# Reshaping a nanobody interface, mutant by mutant

The target is a bacterial protein containing a nucleotide modification associated domain. Its site is a largely hydrophobic surface of strands, loops and helix side chains, with a few charged residues among them.

Target sequence: MKNETQNAPHSPAVAVLCVRDDSIYKSMPECDCYDAARDARSYRGSLPVVAHPPCRLWGNLYKFARAENPDAERALGVWCAGRVQALGGVLEHPAGSKLWPAAGLPYPGERDEFGGWTLAMPQYWLGHLAEKATWFYIVGIGPRDLPPVDLVLGEPSHVVGNAHGKRRADPTYKPTITKSAREATPPRLARWLVDLARQCRKGGEA

Starting nanobody sequence: DVQLQASGGGSVQAGGSLRLSCVASQNILYIPVMGWYRQVPGSQRERVALIAFDSTKYAGSVEGRFTISRDNAKNSIYLQMNNLKPEDSAVYYCRAADNGSYWGQGTQVTVSS

Predicted starting complex, target first:
């Protein structure tokens, strides 16, 4: 209790919900991570949130997705949206996610009653191997106040899904990204999302 | 779809200046990346300047001479081009990008020796 700060880790500044077991966020001292073993719905703190809820039940092919408890998994997405609304932060999902209508989230170009808005951009610009069209729901900071972003110039090295009609010998060929790599959060994007969420603290919301 | 209208091109002597404008049909406050590209006949369109939020990047050949800016109230971006050189002659295109990519019609810039 006393004098623990001499060798103790720094207090966290951001809660990161629904992270993978091997998540890059776990190496970041300012992040308090909630993975499968530490249920995101157990989060009771007041820190702003970075949320990556599972997306397989929210896509156009949701009827083919297999989840052990689909009602609980869908509820987790709505829960994460509610945490972002209450505490500030960012929720990341694929562009076109059906979580938006289910949780009443604003489409790109709109604002909701929490001052929330959606940024639409590909993760490639923040270090992903493929384009990966993405929606970021943000509460607590406006578009004019986002932290600096360092763009990755050039073309992606990989494609997502069934992007082939090309052979390996074709000079425009790009390999399909693995599912694991597609789902991993690039280090540059993770850093940016944490910086963004820190600026979304309650009381700084415009 | 975002519709873009570029203007401000023209003819100028080397060393001169021009300012290009690009007006968007939709609120650019929510568009993450906008920029300027240029193309000389027979060549690929090349990136000149990008602006993302408060960050800018420039092609090496124009850095220090060109400045991109954004005015969200006017739904516009600009390219201030100073100390123009004959090799800057091209058709200039503005671009808006999010998960899609949207292009304006070009505006011709001609720099004479």

Numbering is sequential along each chain and follows no antibody scheme. All structures and binding outcomes here are computed, with no experimental measurements behind them. A script chooses the substitutions, always in the nanobody, and each mutant is built on the running best and compared with it.

## 1. F53→W

In the starting design, F53 of CDR2 rests against target L119, L146 and V149. With tryptophan here, predicted affinity worsens. W53 keeps target L119 and L146 but loses V149. Binder Y30 also leaves target G109, and binder P32 and A97 leave target W125, suggesting that the larger ring disturbs how this design sits.

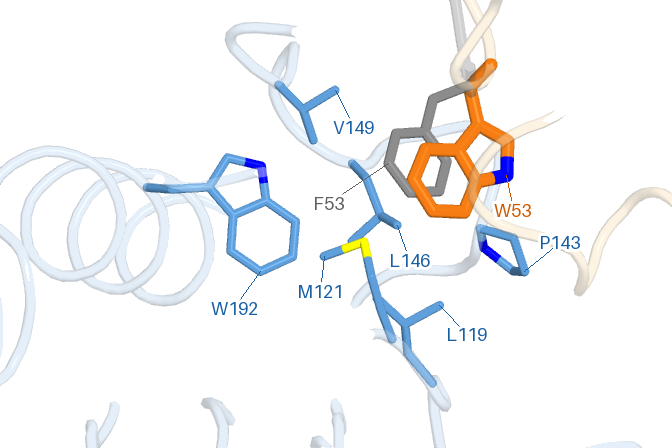
F53→W, with the old side chain in gray, the new one in orange, and target residues including L119, L146 and V149 in blue. Throughout, dashed lines are the polar contacts of just the one model drawn; the description keeps to bonds found in a majority of the models.

## 2. F53→R

The same phenylalanine, with its aliphatic partners, now becomes arginine. Carrying F53→R, the modelled complex appears far less stable than the running best. The nanobody cannot be placed reliably, so there are no new contacts to read. A likely cause is the cost of burying a charge among hydrophobic side chains.

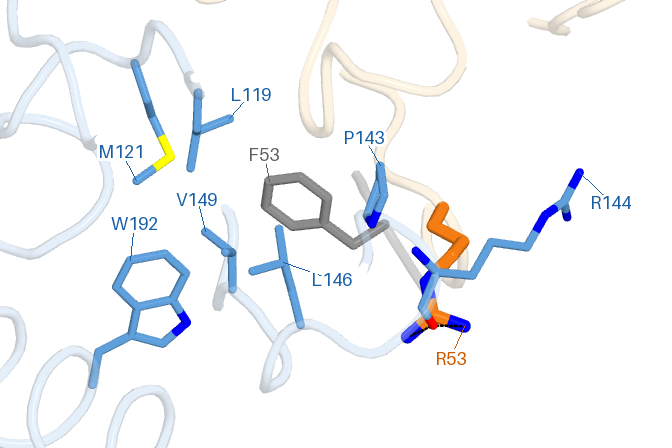
F53→R among target L119, L146, V149 and W192.

## 3. F53→K + K57→F + N99→L

Two more positions change along with F53. K57 in CDR2 forms a salt bridge with target D150, while N99 in CDR3 contacts target A120, M121 and A133 and hydrogen-bonds to the T134 backbone. If we introduce all three substitutions, we see much looser predicted binding. No dependable arrangement emerges. Losing the aromatic ring, the salt bridge or the amide could each contribute.

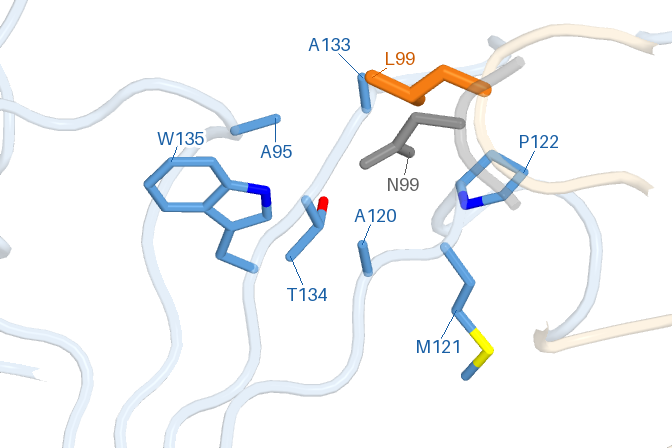
N99→L, overlaid on the earlier design's pose, near target A120, A133 and T134.

## 4. D98→V

D98 in CDR3 lies against target A120. Against the running best, the D98→V mutant loses heavily on predicted affinity. Its position on the target is uncertain, and the modest original contact does not explain so large an effect. Aspartate may support a loop shape that valine does not.

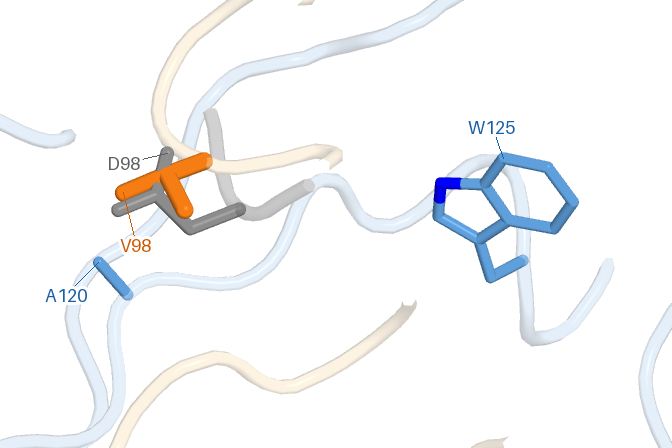
D98→V beside target A120 and W125.

## 5. K57→D + D98→F + N99→M

This mutant reverses the charge facing target D150 and puts hydrophobic side chains where binder D98 and N99 meet the target strands around A120 and T134. Predicted affinity worsens sharply, and the model settles on no reliable complex. Charge repulsion and a lost hydrogen bond are plausible causes, but cannot be separated. The starting design remains the running best.

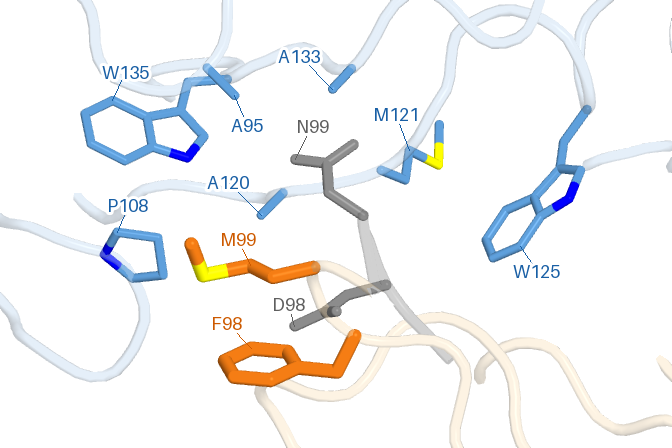
D98→F + N99→M, overlaid on the earlier design's pose, near target A120, M121 and W125.

## 6. L50→I

L50 in CDR2 leans on target L153, and isoleucine moves its branch closer to the backbone. Carrying L50→I, the modelled complex appears more stable than the running best. I50 only grazes target L153, so the contacts do not explain the gain. The substitution is carried forward.

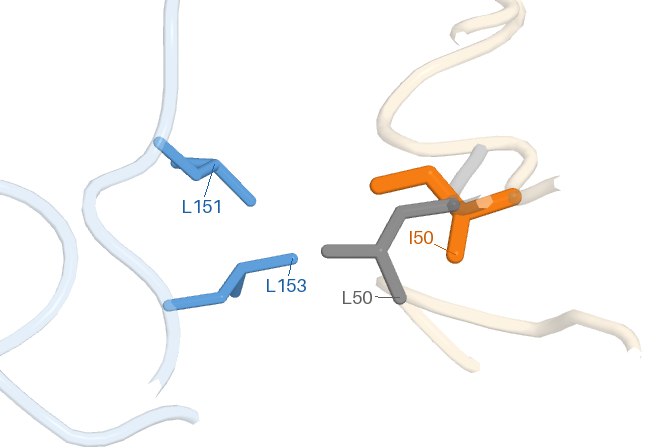
L50→I beside target L151 and L153.

## 7. I50→F + D54→S + A97→M

In CDR2, I50 brushes target L153 and D54 brushes target R144. In CDR3, A97 contacts target W125. If we introduce these substitutions together, we see tighter predicted binding.

F50 sits firmly against target L153, S54 lightly meets target L146, and M97 retains target W125. The larger hydrophobic side chains may cover the surface better, although no single substitution can take the credit. All three enter the running best.

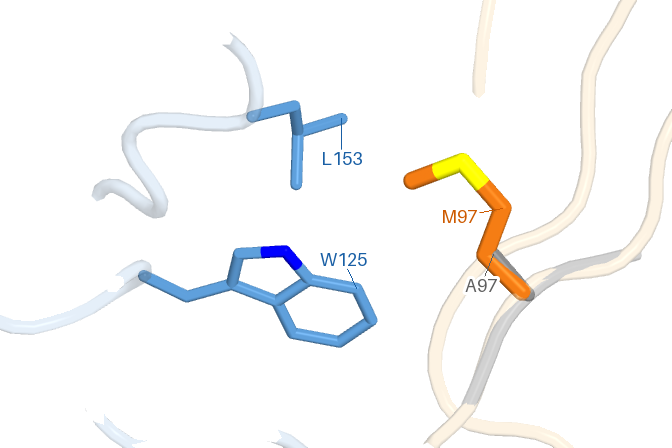
A97→M with target W125 and L153.

## 8. N99→D

N99 fits against target A120, M121 and A133 and hydrogen-bonds to the T134 backbone. Against the running best, the N99→D mutant loses on predicted affinity.

D99 contacts target A95 and A120, with a hydrogen bond to W135 and a backbone-to-backbone one to A120. The bond to target T134 is gone, and binder F53 loses target M121. Aspartate has asparagine's shape, but its charge and lack of a side-chain donor probably suit this spot less well.

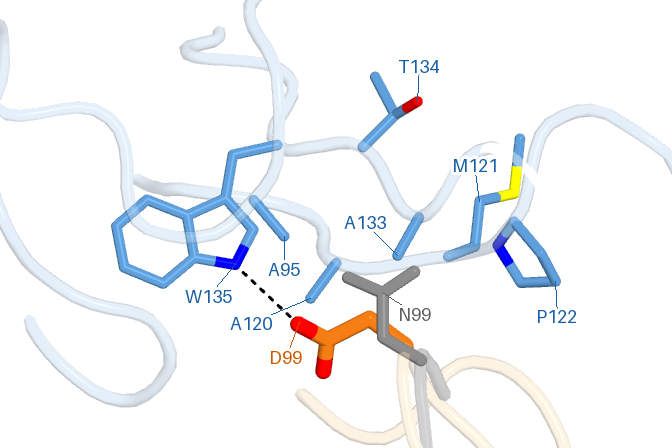
N99→D among target A95, A120, T134 and W135.

## 9. F53→W + S55→M + M97→A

In the running best, F53 contacts target L119, M121, L146, V149, L151 and W192. Nearby S55 skims target P148, and M97 lies on target W125. With all three replaced, predicted affinity is roughly maintained.

W53 hydrogen-bonds to the target backbone at L146 and P147, M55 reaches target P148, V149 and L151, and A97 still meets target W125. Gains in CDR2 may be offset by the smaller side chain at 97. The running best is unchanged.

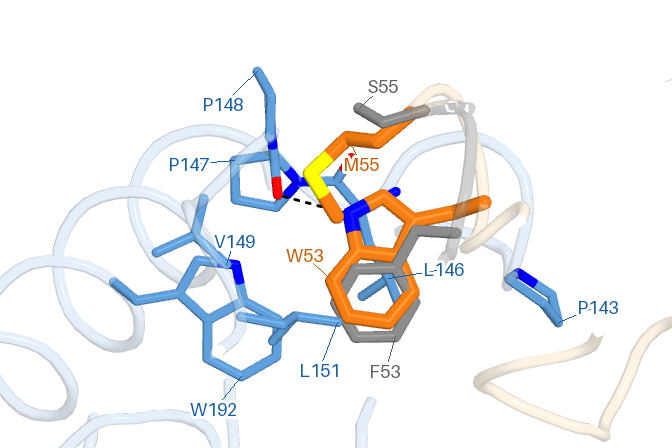
F53→W + S55→M near target L146, P147, P148 and L151.

## 10. N99→D + G100→P

N99 supplies the hydrogen bond to target T134, while its CDR3 neighbor G100 has no consistent target contact. Carrying both substitutions, the modelled complex appears far less stable than the running best, and its geometry is unresolved. The drop exceeds that of N99→D alone, suggesting that proline restricts a backbone that needs glycine's freedom.

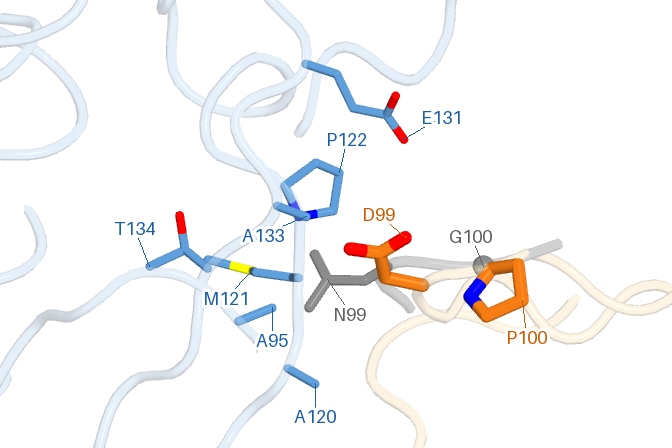
N99→D + G100→P, overlaid on the earlier design's pose, near target A120, E131 and T134.

## 11. F50→L + K57→R

F50 covers target L153, and K57 pairs with target D150. If we introduce leucine and arginine, we see much looser predicted binding.

L50 contacts target W125 and L153. R57 gives up the salt bridge, instead touching target L153 and hydrogen-bonding to the L151 backbone. Contacts also rearrange at binder P32, V33, R47 and F53. The lost ion pair may matter, though its effect is not isolated. Notice that keeping a charge does not guarantee keeping its partner.

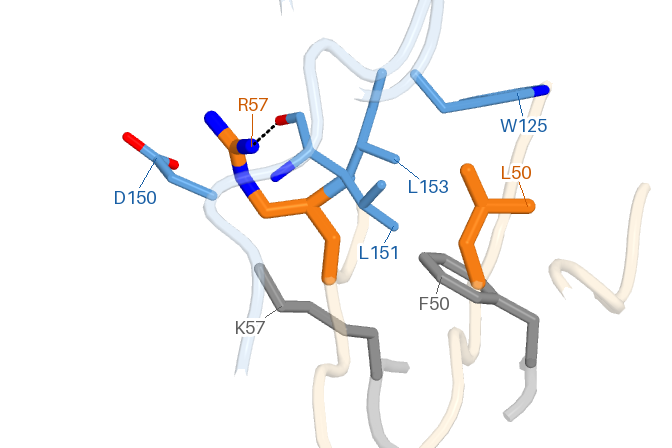
F50→L + K57→R with target W125, D150, L151 and L153.

## 12. D98→S

D98, which rests on target A120, becomes a smaller, neutral residue. Against the running best, the D98→S mutant loses on predicted affinity. S98 makes only glancing contact with target A120, M121, P122 and W125. Polarity alone seems insufficient, so aspartate's length or charge may be what counts.

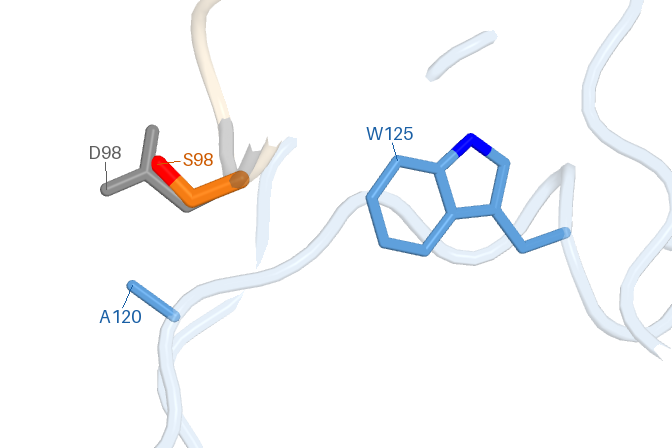
D98→S beside target A120 and W125.

## 13. M97→V + D98→G

M97 and D98 meet target W125 and A120, respectively, and both now shrink. Predicted affinity worsens.

V97 contacts target P122 and W125, while G98 scarcely reaches the surface. The nanobody shifts: its F50 picks up target W125, but its V33 loses target L153 and its F53 loses target M121. A less bulky, more flexible CDR3 may no longer hold the previous orientation.

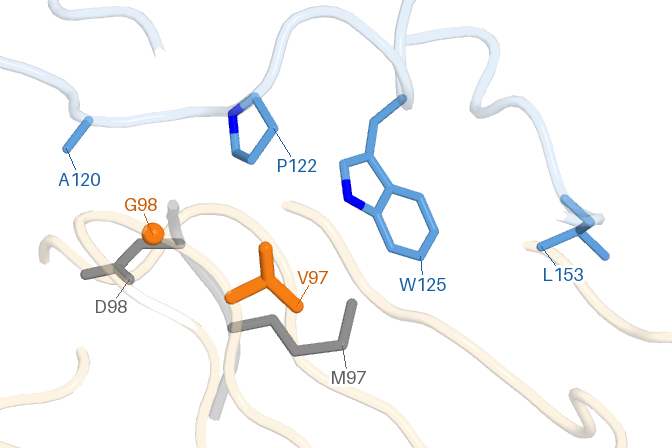
M97→V + D98→G near target A120, P122 and W125.

## 14. F53→W + S55→M

F53 occupies the hydrophobic patch around target L146 and W192, and S55 just reaches target P148. This time M97 stays. Carrying the pair, the modelled complex appears more stable than the running best, and both substitutions are carried forward.

W53 contacts target M121, L146, L151 and W192 and hydrogen-bonds to the L146 and P147 backbone. M55 lies along target P148, V149 and L151. Binder P32 gains target M121, while binder A52 loses target L151.

The indole's donor and methionine's reach plausibly work together, since tryptophan alone is unfavorable in the starting design. Mutant 9 differs from this one only at position 97, which supports methionine over alanine there.

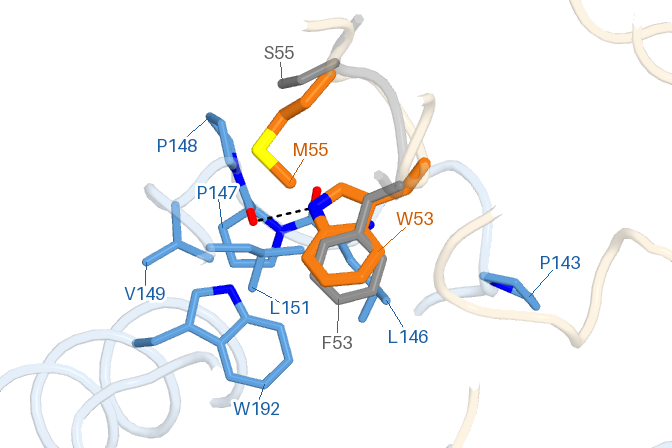
F53→W + S55→M among target L146, P147, V149, L151 and W192.

## 15. Y30→I + N99→Q

Y30 in CDR1 contacts target G109, W117 and P143 and hydrogen-bonds to R111. N99 sits against target A120, M121 and A133. If we introduce both substitutions, we see much looser predicted binding.

I30 retains only target G109. Q99 keeps the bond to target T134 but loses A120, as does binder D98. Binder W53 loses target L151 and its bond to L146. Both the missing aromatic ring and the longer amide could be responsible.

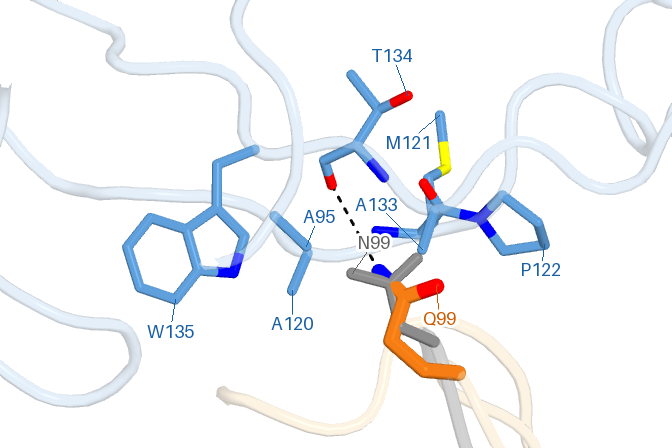
N99→Q near target A120, M121, A133 and T134.

## 16. Y30→K + W53→Y

Y30 lies by target W117 and bonds to R111, while W53 bonds to the target backbone at L146 and P147. Against the running best, this mutant loses heavily on predicted affinity. No trustworthy placement is found. Lysine may be repelled by target R111, and tyrosine may not reproduce the indole's hydrogen-bond geometry.

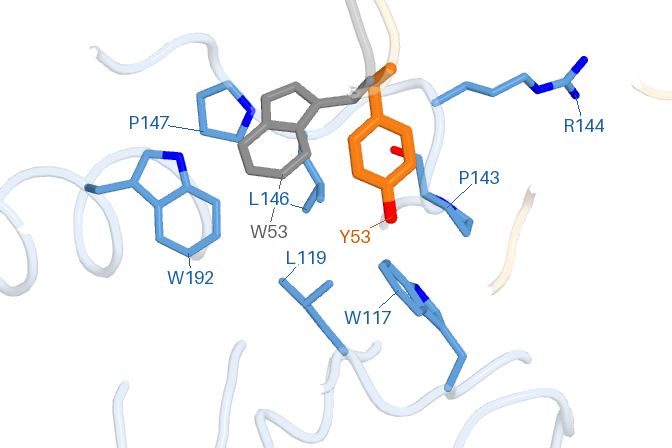
W53→Y, overlaid on the earlier design's pose, near target L119, L146, P147 and W192.

## 17. F50→L + W53→F

F50, on target L153, and W53, beside target L146 and P147, return to their starting identities. Predicted affinity worsens.

L50 only skims target L153. F53 keeps broad hydrophobic contact, but its ring cannot make the backbone hydrogen bonds. Binder P32 also loses target M121, and binder M55 loses target L151. Together, the larger aromatics appear to fit this design better.

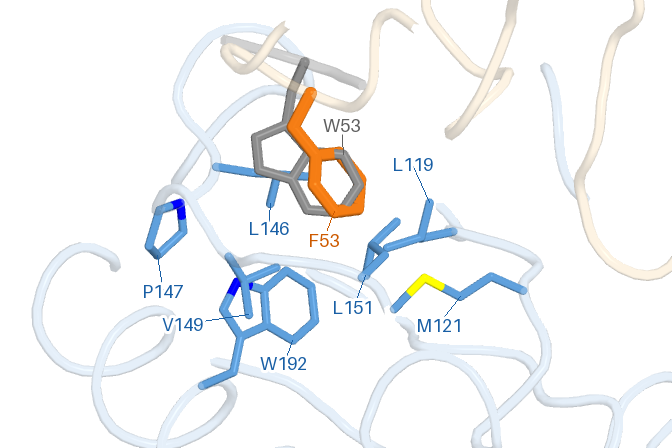
W53→F among target L119, M121, L146 and W192.

## 18. N99→W

N99, tucked against target A120, M121 and A133 and bonded to T134, becomes tryptophan. Carrying N99→W, the modelled complex appears far less stable than the running best.

W99 adds contacts with target A95, P122 and E131 but loses the bond to T134, and binder W53 loses its bond to target L146. The wider contact apparently cannot make up for the lost hydrogen bonds.

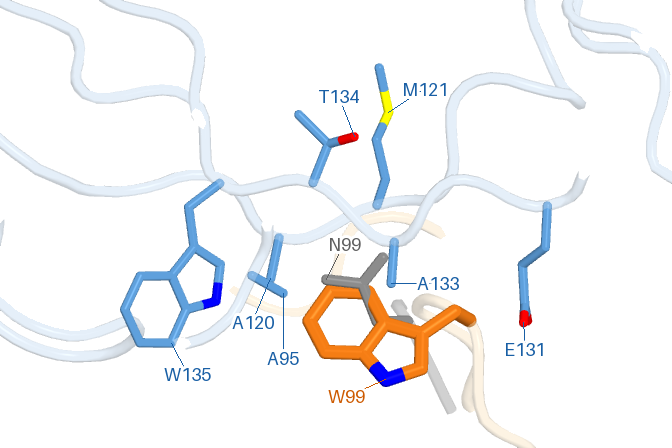
N99→W near target A95, A120, E131 and T134.

## What this target wants

The overall best is mutant 14, which is predicted to bind far better than the start and has a confidently modelled interface. Relative to the start, it carries L50→F + F53→W + D54→S + S55→M + A97→M.

Final sequence: DVQLQASGGGSVQAGGSLRLSCVASQNILYIPVMGWYRQVPGSQRERVAFIAWSMTKYAGSVEGRFTISRDNAKNSIYLQMNNLKPEDSAVYYCRAMDNGSYWGQGTQVTVSS

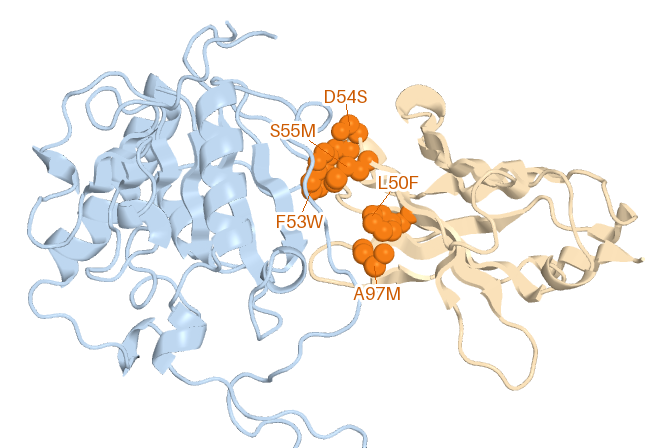
The whole final complex, with the target in pale blue, the binder in pale orange and the side chains that differ from the start as orange spheres.

The predictions favor generous hydrophobic coverage of the target loop from L146 to L153. Binder F50 covers one end, while W53, in company with M55, combines packing with backbone hydrogen bonds. On target W125, methionine at binder position 97 is preferred to alanine.

They also favor keeping the surrounding polar residues: binder N99 for the target T134 backbone, D98 beside target A120, K57 for target D150, and Y30 for target R111 and W117. Single substitutions support D98 and N99, whereas the case for Y30 and K57 rests on combined mutants.

The predictions argue against a positive charge at binder position 53, valine or serine at 98, an acid or a bulky ring at 99, and probably proline at 100. On this target, added bulk is expected to help where it meets hydrophobic surface and leaves the existing hydrogen bonds and salt bridge intact.